The surface that the binder covered on the target, a PadR family transcriptional regulator from Eubacteriales, was mostly one face of a helix, hydrophobic in the middle and charged at either end, bordered by a neighbouring helix and nearby strands. The binder was a 63-residue minibinder that met it with its second and third helices and the loop between them.

Target sequence: MFDQAQLRKGTLEGCILKIIDREPTYGYAIATTLRDSGFADLTEGTLYPLLLRLERKGLIAAEYRAGSGGPSRKYYRLTPDGVQYLNEFTEAWQNASDTVNRILHDKEG

Starting binder: GPVPVVKRRLAELRAEGASPEIIKAIEALLEDVSANEEEFTAQDAENFVDWIVGDFRAAEAAQ

In silico complex, binder last:
């Protein structure tokens, strides 16, 4: 009965920023990558409001490009603030995950 | 507000026989927008639906 959404709430933004850091991309591709990585029930409907929040925070920027053979798509790239935020998140997550794993795997306390 | 927009667009998509994947994504959008109604405008909601549907159809056309 553990609600896995609580764990995801703290880390999803960082994961999104990392996906965009690898290469500028669009919402469908981000969602696909997240599902393939383990966010199996994530949908584009949950993702796009979150992308707008990141954009409004100034962490990502968007442009519209025509897709090959299809309608135009909103592509995202990291801003300089987004790169800095991602670096800080990556370090903070490493420290936090090391601490949690140490406790979870040390039954003697 | 944003909620009536997403509800209207969802009804339209259902009536036109949009794929289950699109319907599921717009249903999730409705849930998120409903929980965060003050954060988004009606135009934001129109844009979300357009982006989601457009991305799915562009992916299908690229096949």
């Amino acid at each position: 009965m553990f609600d896995q959404a609580q764990l995801r709430k703290g880390t999803l933004e960082g994961c999104i920023l990392k996906i965009i850091d690898r290469e500028p991309t669009y919402g469908y591709a981000i969602a696909t990558t997240l599902r393939d990585s383990g966010f199996a029930d994530l949908t584009e409907g949950t993702l796009y409001p979150l992308l707008l929040r990141l954009e409004r925070k100034g962490l990502i920027a968007a442009e519209y490009r025509a897709g090959s053979g299809g309608p135009s798509r909103k592509y995202y790239r990291l801003t300089p603030d987004g790169v800095q935020y991602l670096n800080e998140f990556t370090e903070a997550w490493q420290n936090a995950s090391d601490t949690v794993n140490r406790i979870l795997h040390d039954k003697e306390g | 507000g944003p909620v009536p927009v997403v509800k209207r667009r969802l009804a339209e998509l259902r009536a036109e026989g949009a794929s289950p994947e699109i319907i599921k994504a717009i249903e999730a959008l409705l849930e998120d927008v409903s929980a965060n109604e003050e954060e988004f405008t009606a135009q934001d909601a129109e844009n979300f639906v357009d982006w989601i549907v457009g991305d799915f159809r562009a992916a299908e056309a690229a096949q």

Every structure and effect described here came from a computer model of the interface, not from measurement.

## Round 1: position 52

The first mutation was isoleucine 52 to serine, in binder helix 3, where the isoleucine lay against target Glu44 and Tyr48. The predicted outcome for binding was a decline, so the starting design remained the current lead. The variant could not be placed reliably on the target. A small polar side chain probably could not replace isoleucine's hydrophobic bulk.

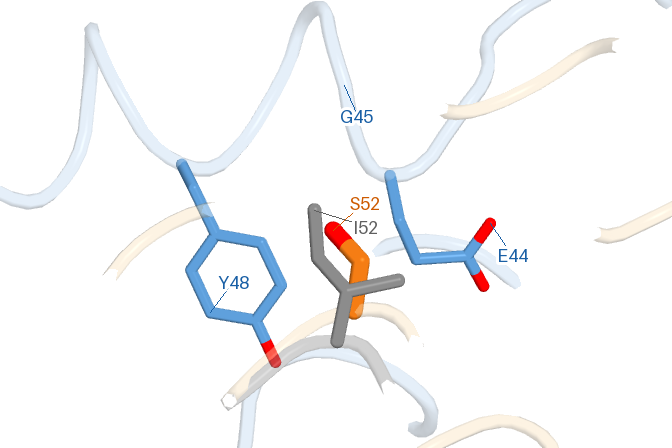
Isoleucine 52 to serine beside target Glu44, Gly45 and Tyr48, with the old side chain gray, the new one orange and target residues blue. In every panel, a dashed line is a polar contact in that particular model; some don't hold up in repeat predictions, and the text doesn't count them.

## Round 2: positions 31 and 48

Glutamate 31 to alanine came with phenylalanine 48 to leucine. Binder Glu31, in helix 2, had no lasting target contact, while Phe48, in helix 3, touched target Tyr48, Pro49 and Leu52. In the model, this variant performed far better than the current lead and replaced it.

Ala31 also stayed clear of the target, and Leu48 kept target Tyr48 and Pro49. Binder Trp51 lost a hydrogen bond to target Tyr64 but gained packing against Leu51 and Tyr76. The smaller leucine may have let helix 3 settle more closely, although neither mutation was tested alone.

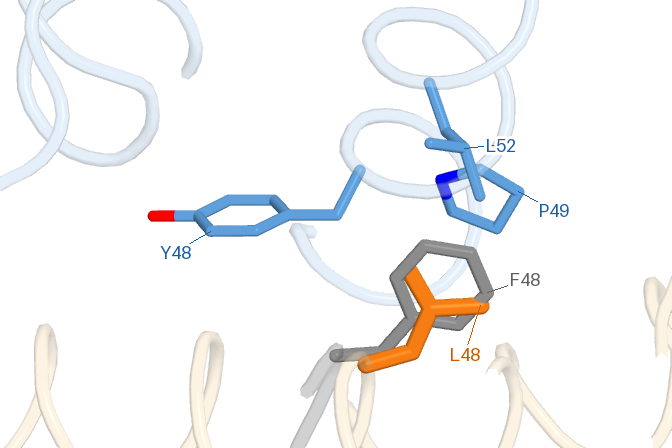
Phenylalanine 48 to leucine, with target Tyr48, Pro49 and Leu52.

## Round 3: position 48

Leucine 48 to valine shortened the side chain resting on target Tyr48 and Pro49. The prediction flagged a possible affinity loss, and leucine stayed. Valine only grazed target Tyr48 and Leu52, suggesting that it lacked the reach to fill this space.

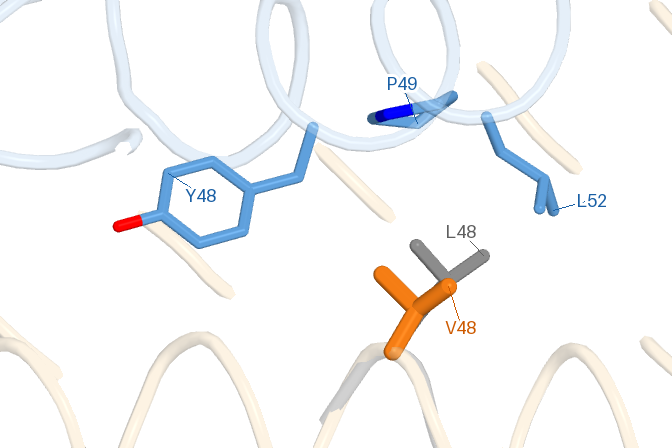
Leucine 48 to valine, with target Tyr48, Pro49 and Leu52.

## Round 4: position 32

Aspartate 32 to phenylalanine changed a helix 2 residue that touched target Pro49 and formed a salt bridge with Arg53. The computed outcome for binding was an improvement, making this the current lead.

The ring lay across target Thr46, Pro49 and Leu50, and binder Asp44 regained a contact with target Leu52 lost in round 2. Covering this largely nonpolar patch was probably worth more than the salt bridge, especially as binder Glu39 still paired with target Arg53.

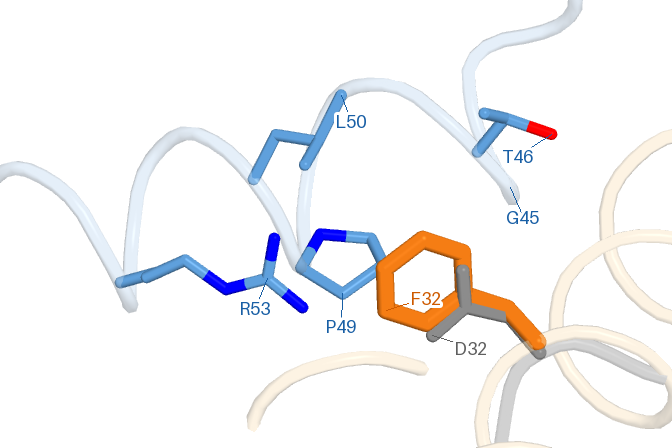
Aspartate 32 to phenylalanine, with target Thr46, Pro49, Leu50 and Arg53.

## Round 5: positions 32 and 39

Phenylalanine 32 to tyrosine altered the ring on target Thr46, Pro49 and Leu50, while glutamate 39 to tyrosine replaced the loop residue paired with target Arg53. The variant was predicted to perform worse than the current lead and was dropped.

Tyr32 kept the packing and hydrogen bonded to target Arg53. Tyr39 leaned on that arginine and made a backbone hydrogen bond to target Arg56. The salt bridge was gone, however, as was binder Lys24's contact with target Thr43. The lost charge pairing is a plausible cause, but either mutation could have been responsible.

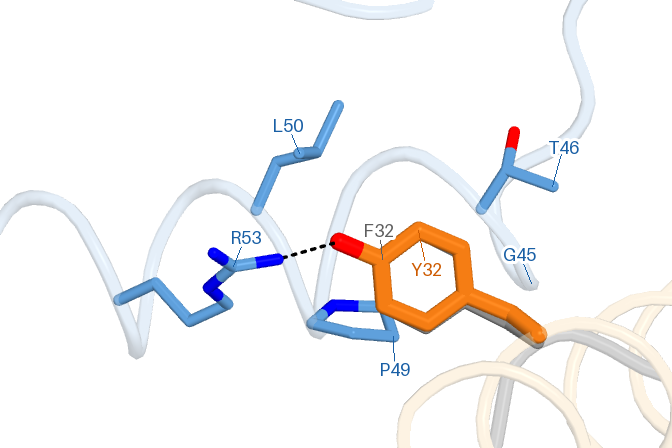
Phenylalanine 32 to tyrosine, with target Thr46, Pro49, Leu50 and Arg53.

## Round 6: positions 40 and 55

Phenylalanine 40 to tryptophan was paired with aspartate 55 to asparagine. Phe40, in the binder's loop, covered target Pro49 and Leu52, and Asp55, in helix 3, touched and hydrogen bonded to target Tyr48. The model signalled a possible affinity loss, so neither was kept.

Both new residues retained their partners, but binder Asp44 left target Leu52 and binder Phe56 left target Tyr28. The larger ring or the missing charge may have shifted the fit.

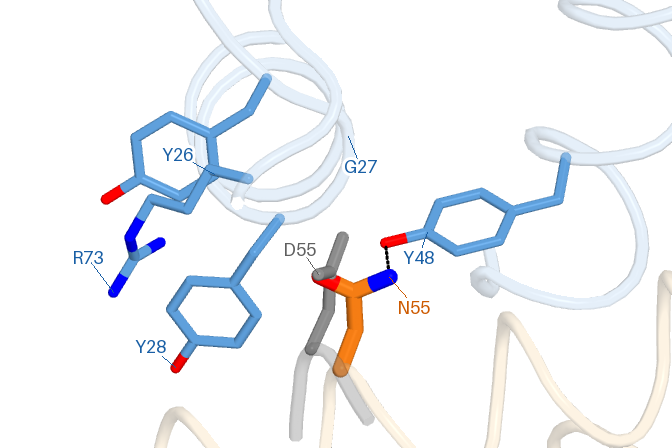
Aspartate 55 to asparagine, with target Tyr28, Tyr48 and Arg73.

## Round 7: position 25

Alanine 25 to serine added a hydroxyl where binder helix 2 just brushed target Thr43 and Gly45. The expected outcome for binding was essentially no change, and alanine stayed. Serine hydrogen bonded to the backbone of target Gly45. Such a bond replaces bonds to water, which may explain the lack of a net gain.

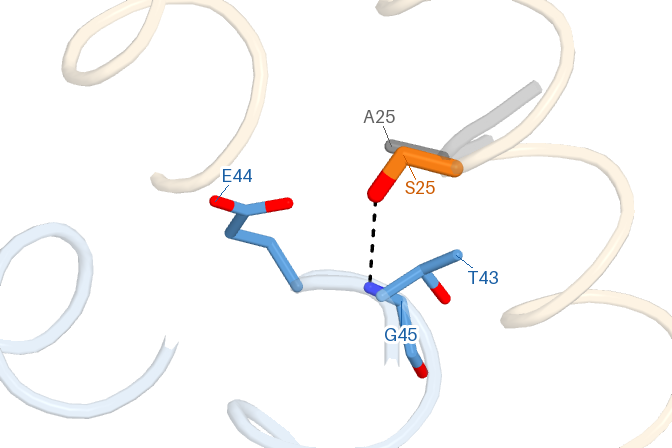
Alanine 25 to serine, with target Thr43, Glu44 and Gly45.

## Round 8: position 55

Aspartate 55 to tyrosine put a ring in place of the carboxylate bonded to target Tyr48. The modelled variant performed on par with the current lead, which was retained.

Tyr55 lay against target Tyr28 and Glu44 instead, while binder Phe56 and Ala59 lost touch with Tyr28. Binder Asn36 gained a hydrogen bond to target Arg53, and binder Glu39 packed against that arginine. The gains and losses apparently cancelled.

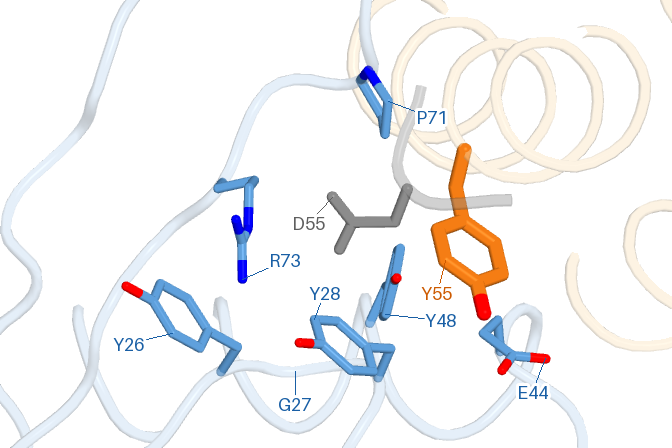
Aspartate 55 to tyrosine, with target Tyr28, Glu44, Tyr48 and Arg73.

## Round 9: position 48

Leucine 48 to alanine left a methyl group where leucine had met target Tyr48 and Pro49. The prediction pointed to a large affinity loss, and leucine was kept. Alanine made no sustained contact with the target. The progression from leucine through valine to alanine suggests that this position needed enough length to reach the target helix.

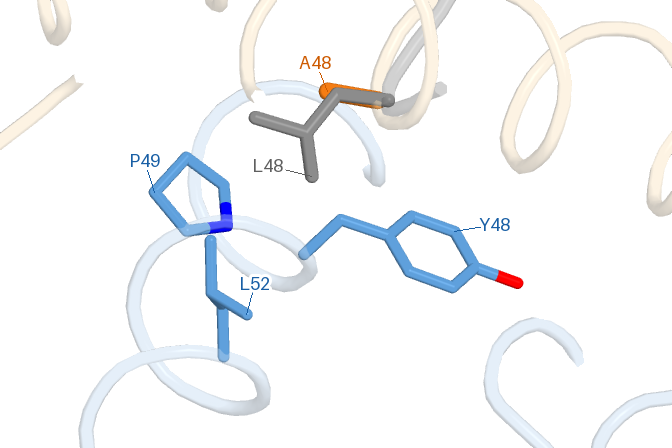
Leucine 48 to alanine, with target Tyr48, Pro49 and Leu52.

## Round 10: position 52

Isoleucine 52 to tryptophan enlarged the side chain against target Glu44 and Tyr48. The result was a decline in predicted binding, so isoleucine stayed. Tryptophan kept both partners and reached target Tyr28, but binder Phe56 lost target Glu44. Since serine also fared worse, the site probably suited a hydrophobic residue small enough not to crowd its neighbours.

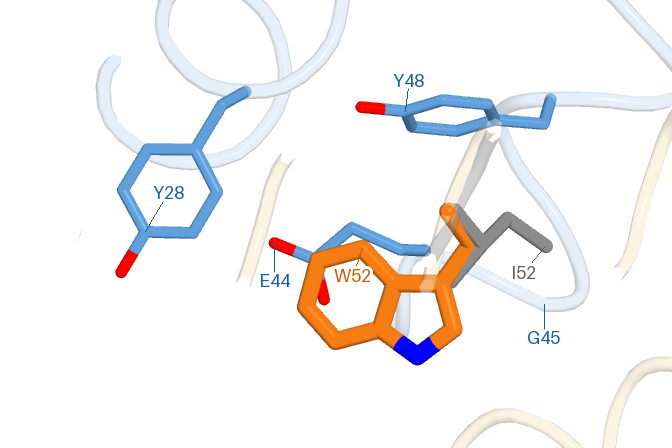
Isoleucine 52 to tryptophan, with target Tyr28, Glu44 and Tyr48.

## Round 11: position 55

Aspartate 55 to leucine replaced the hydrogen bond partner of target Tyr48 with a nonpolar side chain of similar shape. This variant was computed to perform worse than the current lead and was set aside.

Leucine touched target Tyr48 without bonding to it. Binder Asn36 gained a hydrogen bond to target Arg53, but the end of helix 3 lost contacts with target Tyr28 and Pro71. Unlike tyrosine, leucine found no new partners, which may be why it could not offset the lost bond.

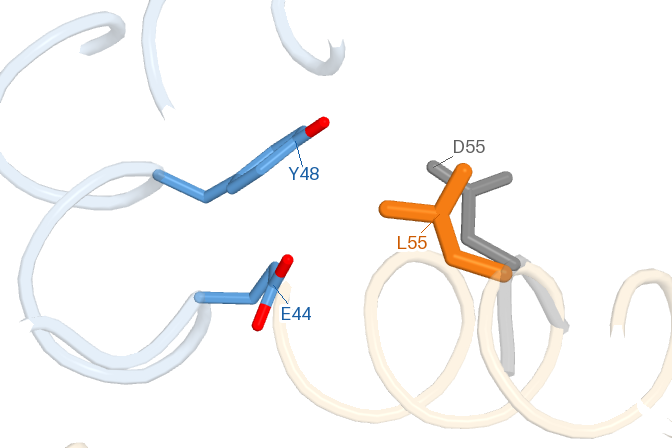
Aspartate 55 to leucine near target Glu44 and Tyr48, with the old binder laid onto the new pose.

## Round 12: positions 39 and 52

Glutamate 39 to glutamine neutralised the partner of target Arg53, and isoleucine 52 to aspartate put a charge on the residue touching target Glu44 and Tyr48. The model flagged a possible large drop in affinity, and the current lead stood.

No dependable binding arrangement emerged. Aspartate would remove hydrophobic packing and might repel target Glu44, though the loss of charge at binder position 39 could also have contributed.

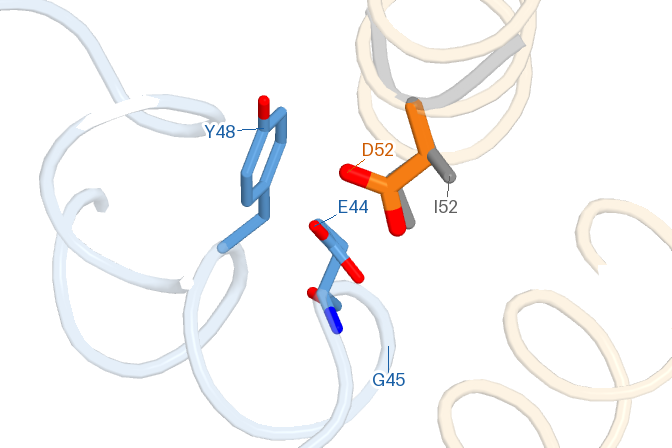
Isoleucine 52 to aspartate near target Glu44, Gly45 and Tyr48, with the variant laid onto the earlier design's pose.

## Round 13: position 25

Alanine 25 to phenylalanine placed a ring where the methyl had skimmed target Thr43 and Gly45. Predicted binding was about unchanged, and alanine remained. The ring met target Thr43 and Glu44, while binder Phe56 lost target Tyr28 and Glu44, so one patch of contact seems to have been traded for another.

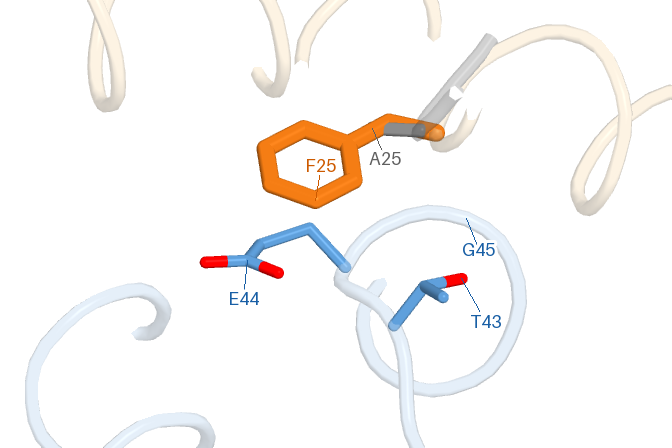
Alanine 25 to phenylalanine, with target Thr43, Glu44 and Gly45.

## Round 14: position 56

Phenylalanine 56 to tryptophan enlarged the helix 3 ring lying on target Tyr28 and Glu44. In the prediction, the variant roughly matched the current lead and was not adopted. Tryptophan kept both contacts and hydrogen bonded to Glu44, a bond that perhaps offered little over the glutamate's bonds to water.

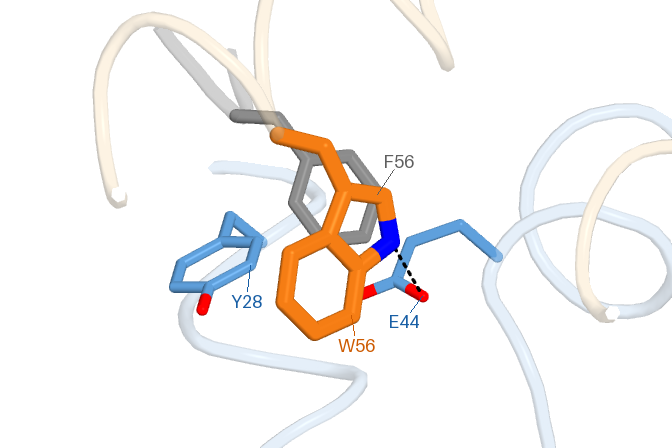
Phenylalanine 56 to tryptophan, with target Tyr28 and Glu44.

## Round 15: position 28

Alanine 28 to histidine changed a helix 2 residue seated against target Gly45. The mutation was flagged as possibly neutral for computed affinity and was not carried forward. Histidine kept that contact and added packing and a hydrogen bond with target Thr43. The cost of stripping water from a polar ring may have offset these additions.

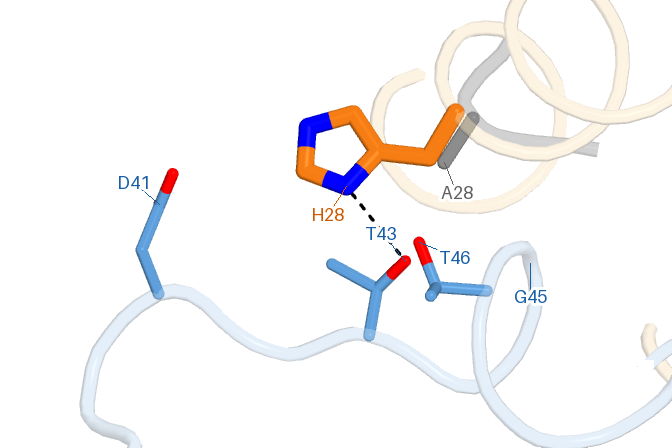
Alanine 28 to histidine, with target Asp41, Thr43, Gly45 and Thr46.

## Round 16: position 56

Phenylalanine 56 to isoleucine exchanged the ring on target Tyr28 and Glu44 for a smaller, branched side chain. The predicted outcome for binding was an improvement, and the variant became the current lead.

Ile56 touched only target Glu44. Binder Glu21 now hydrogen bonded to target Tyr28, though it also came near the like charge of Glu44. Binder Asn36 bonded to target Arg53, and binder Ala58 lost target Pro71. Removing the ring may have let Glu21 approach, but these mixed changes do not fully explain the gain.

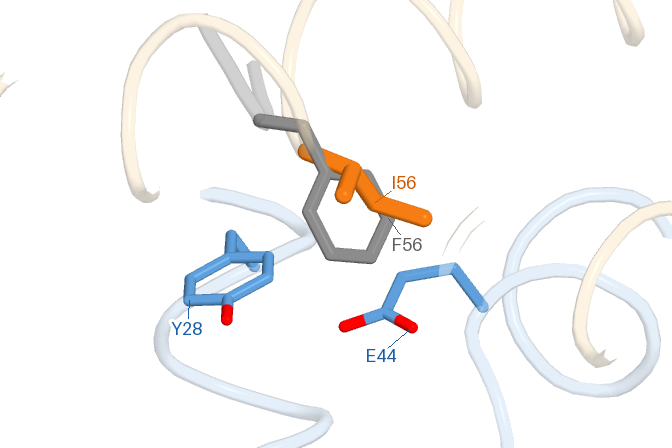
Phenylalanine 56 to isoleucine, with target Tyr28 and Glu44.

## What the target wants

The best design was that of round 16, which carried Ala31, Phe32, Leu48 and Ile56. Its interface was modelled with confidence, and its predicted binding was far better than that of the start.

Final binder: GPVPVVKRRLAELRAEGASPEIIKAIEALLAFVSANEEEFTAQDAENLVDWIVGDIRAAEAAQ

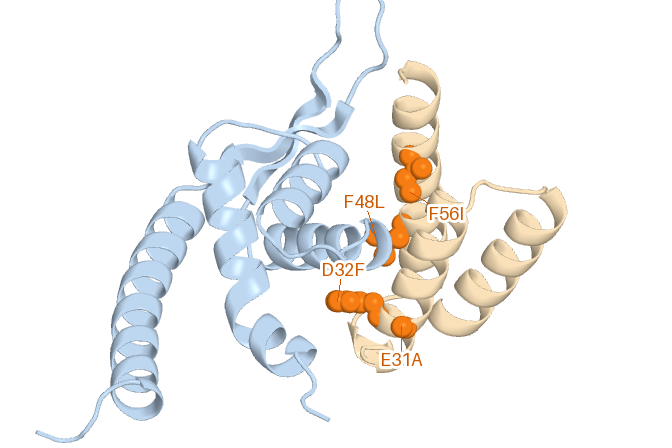
The whole final complex, with the target pale blue, the binder pale orange and the side chains that differ from the start as orange spheres.

The predictions favored a hydrophobic centre over target Tyr48, Pro49, Leu50 and Leu52. On the binder, that meant phenylalanine at 32 and medium aliphatic side chains at 48 and 52, supported by Leu29, Phe40 and Trp51, none of which was varied alone. Beside target Glu44, isoleucine was preferred to an aromatic ring at binder position 56. Around this centre, the best design kept polar partners: binder Glu39 and Asp44 for target Arg53 and Arg56, and binder Asp55 for target Tyr48, although tyrosine was tolerated at 55.

The predictions disfavored shortening binder Leu48, placing a small polar or very bulky residue at 52, and putting leucine at 55. Both variants lacking the charge at 39 also fell behind, though each carried another mutation. Extra bulk or hydrogen bonds at binder positions 25, 28 and 56 brought no clear predicted benefit.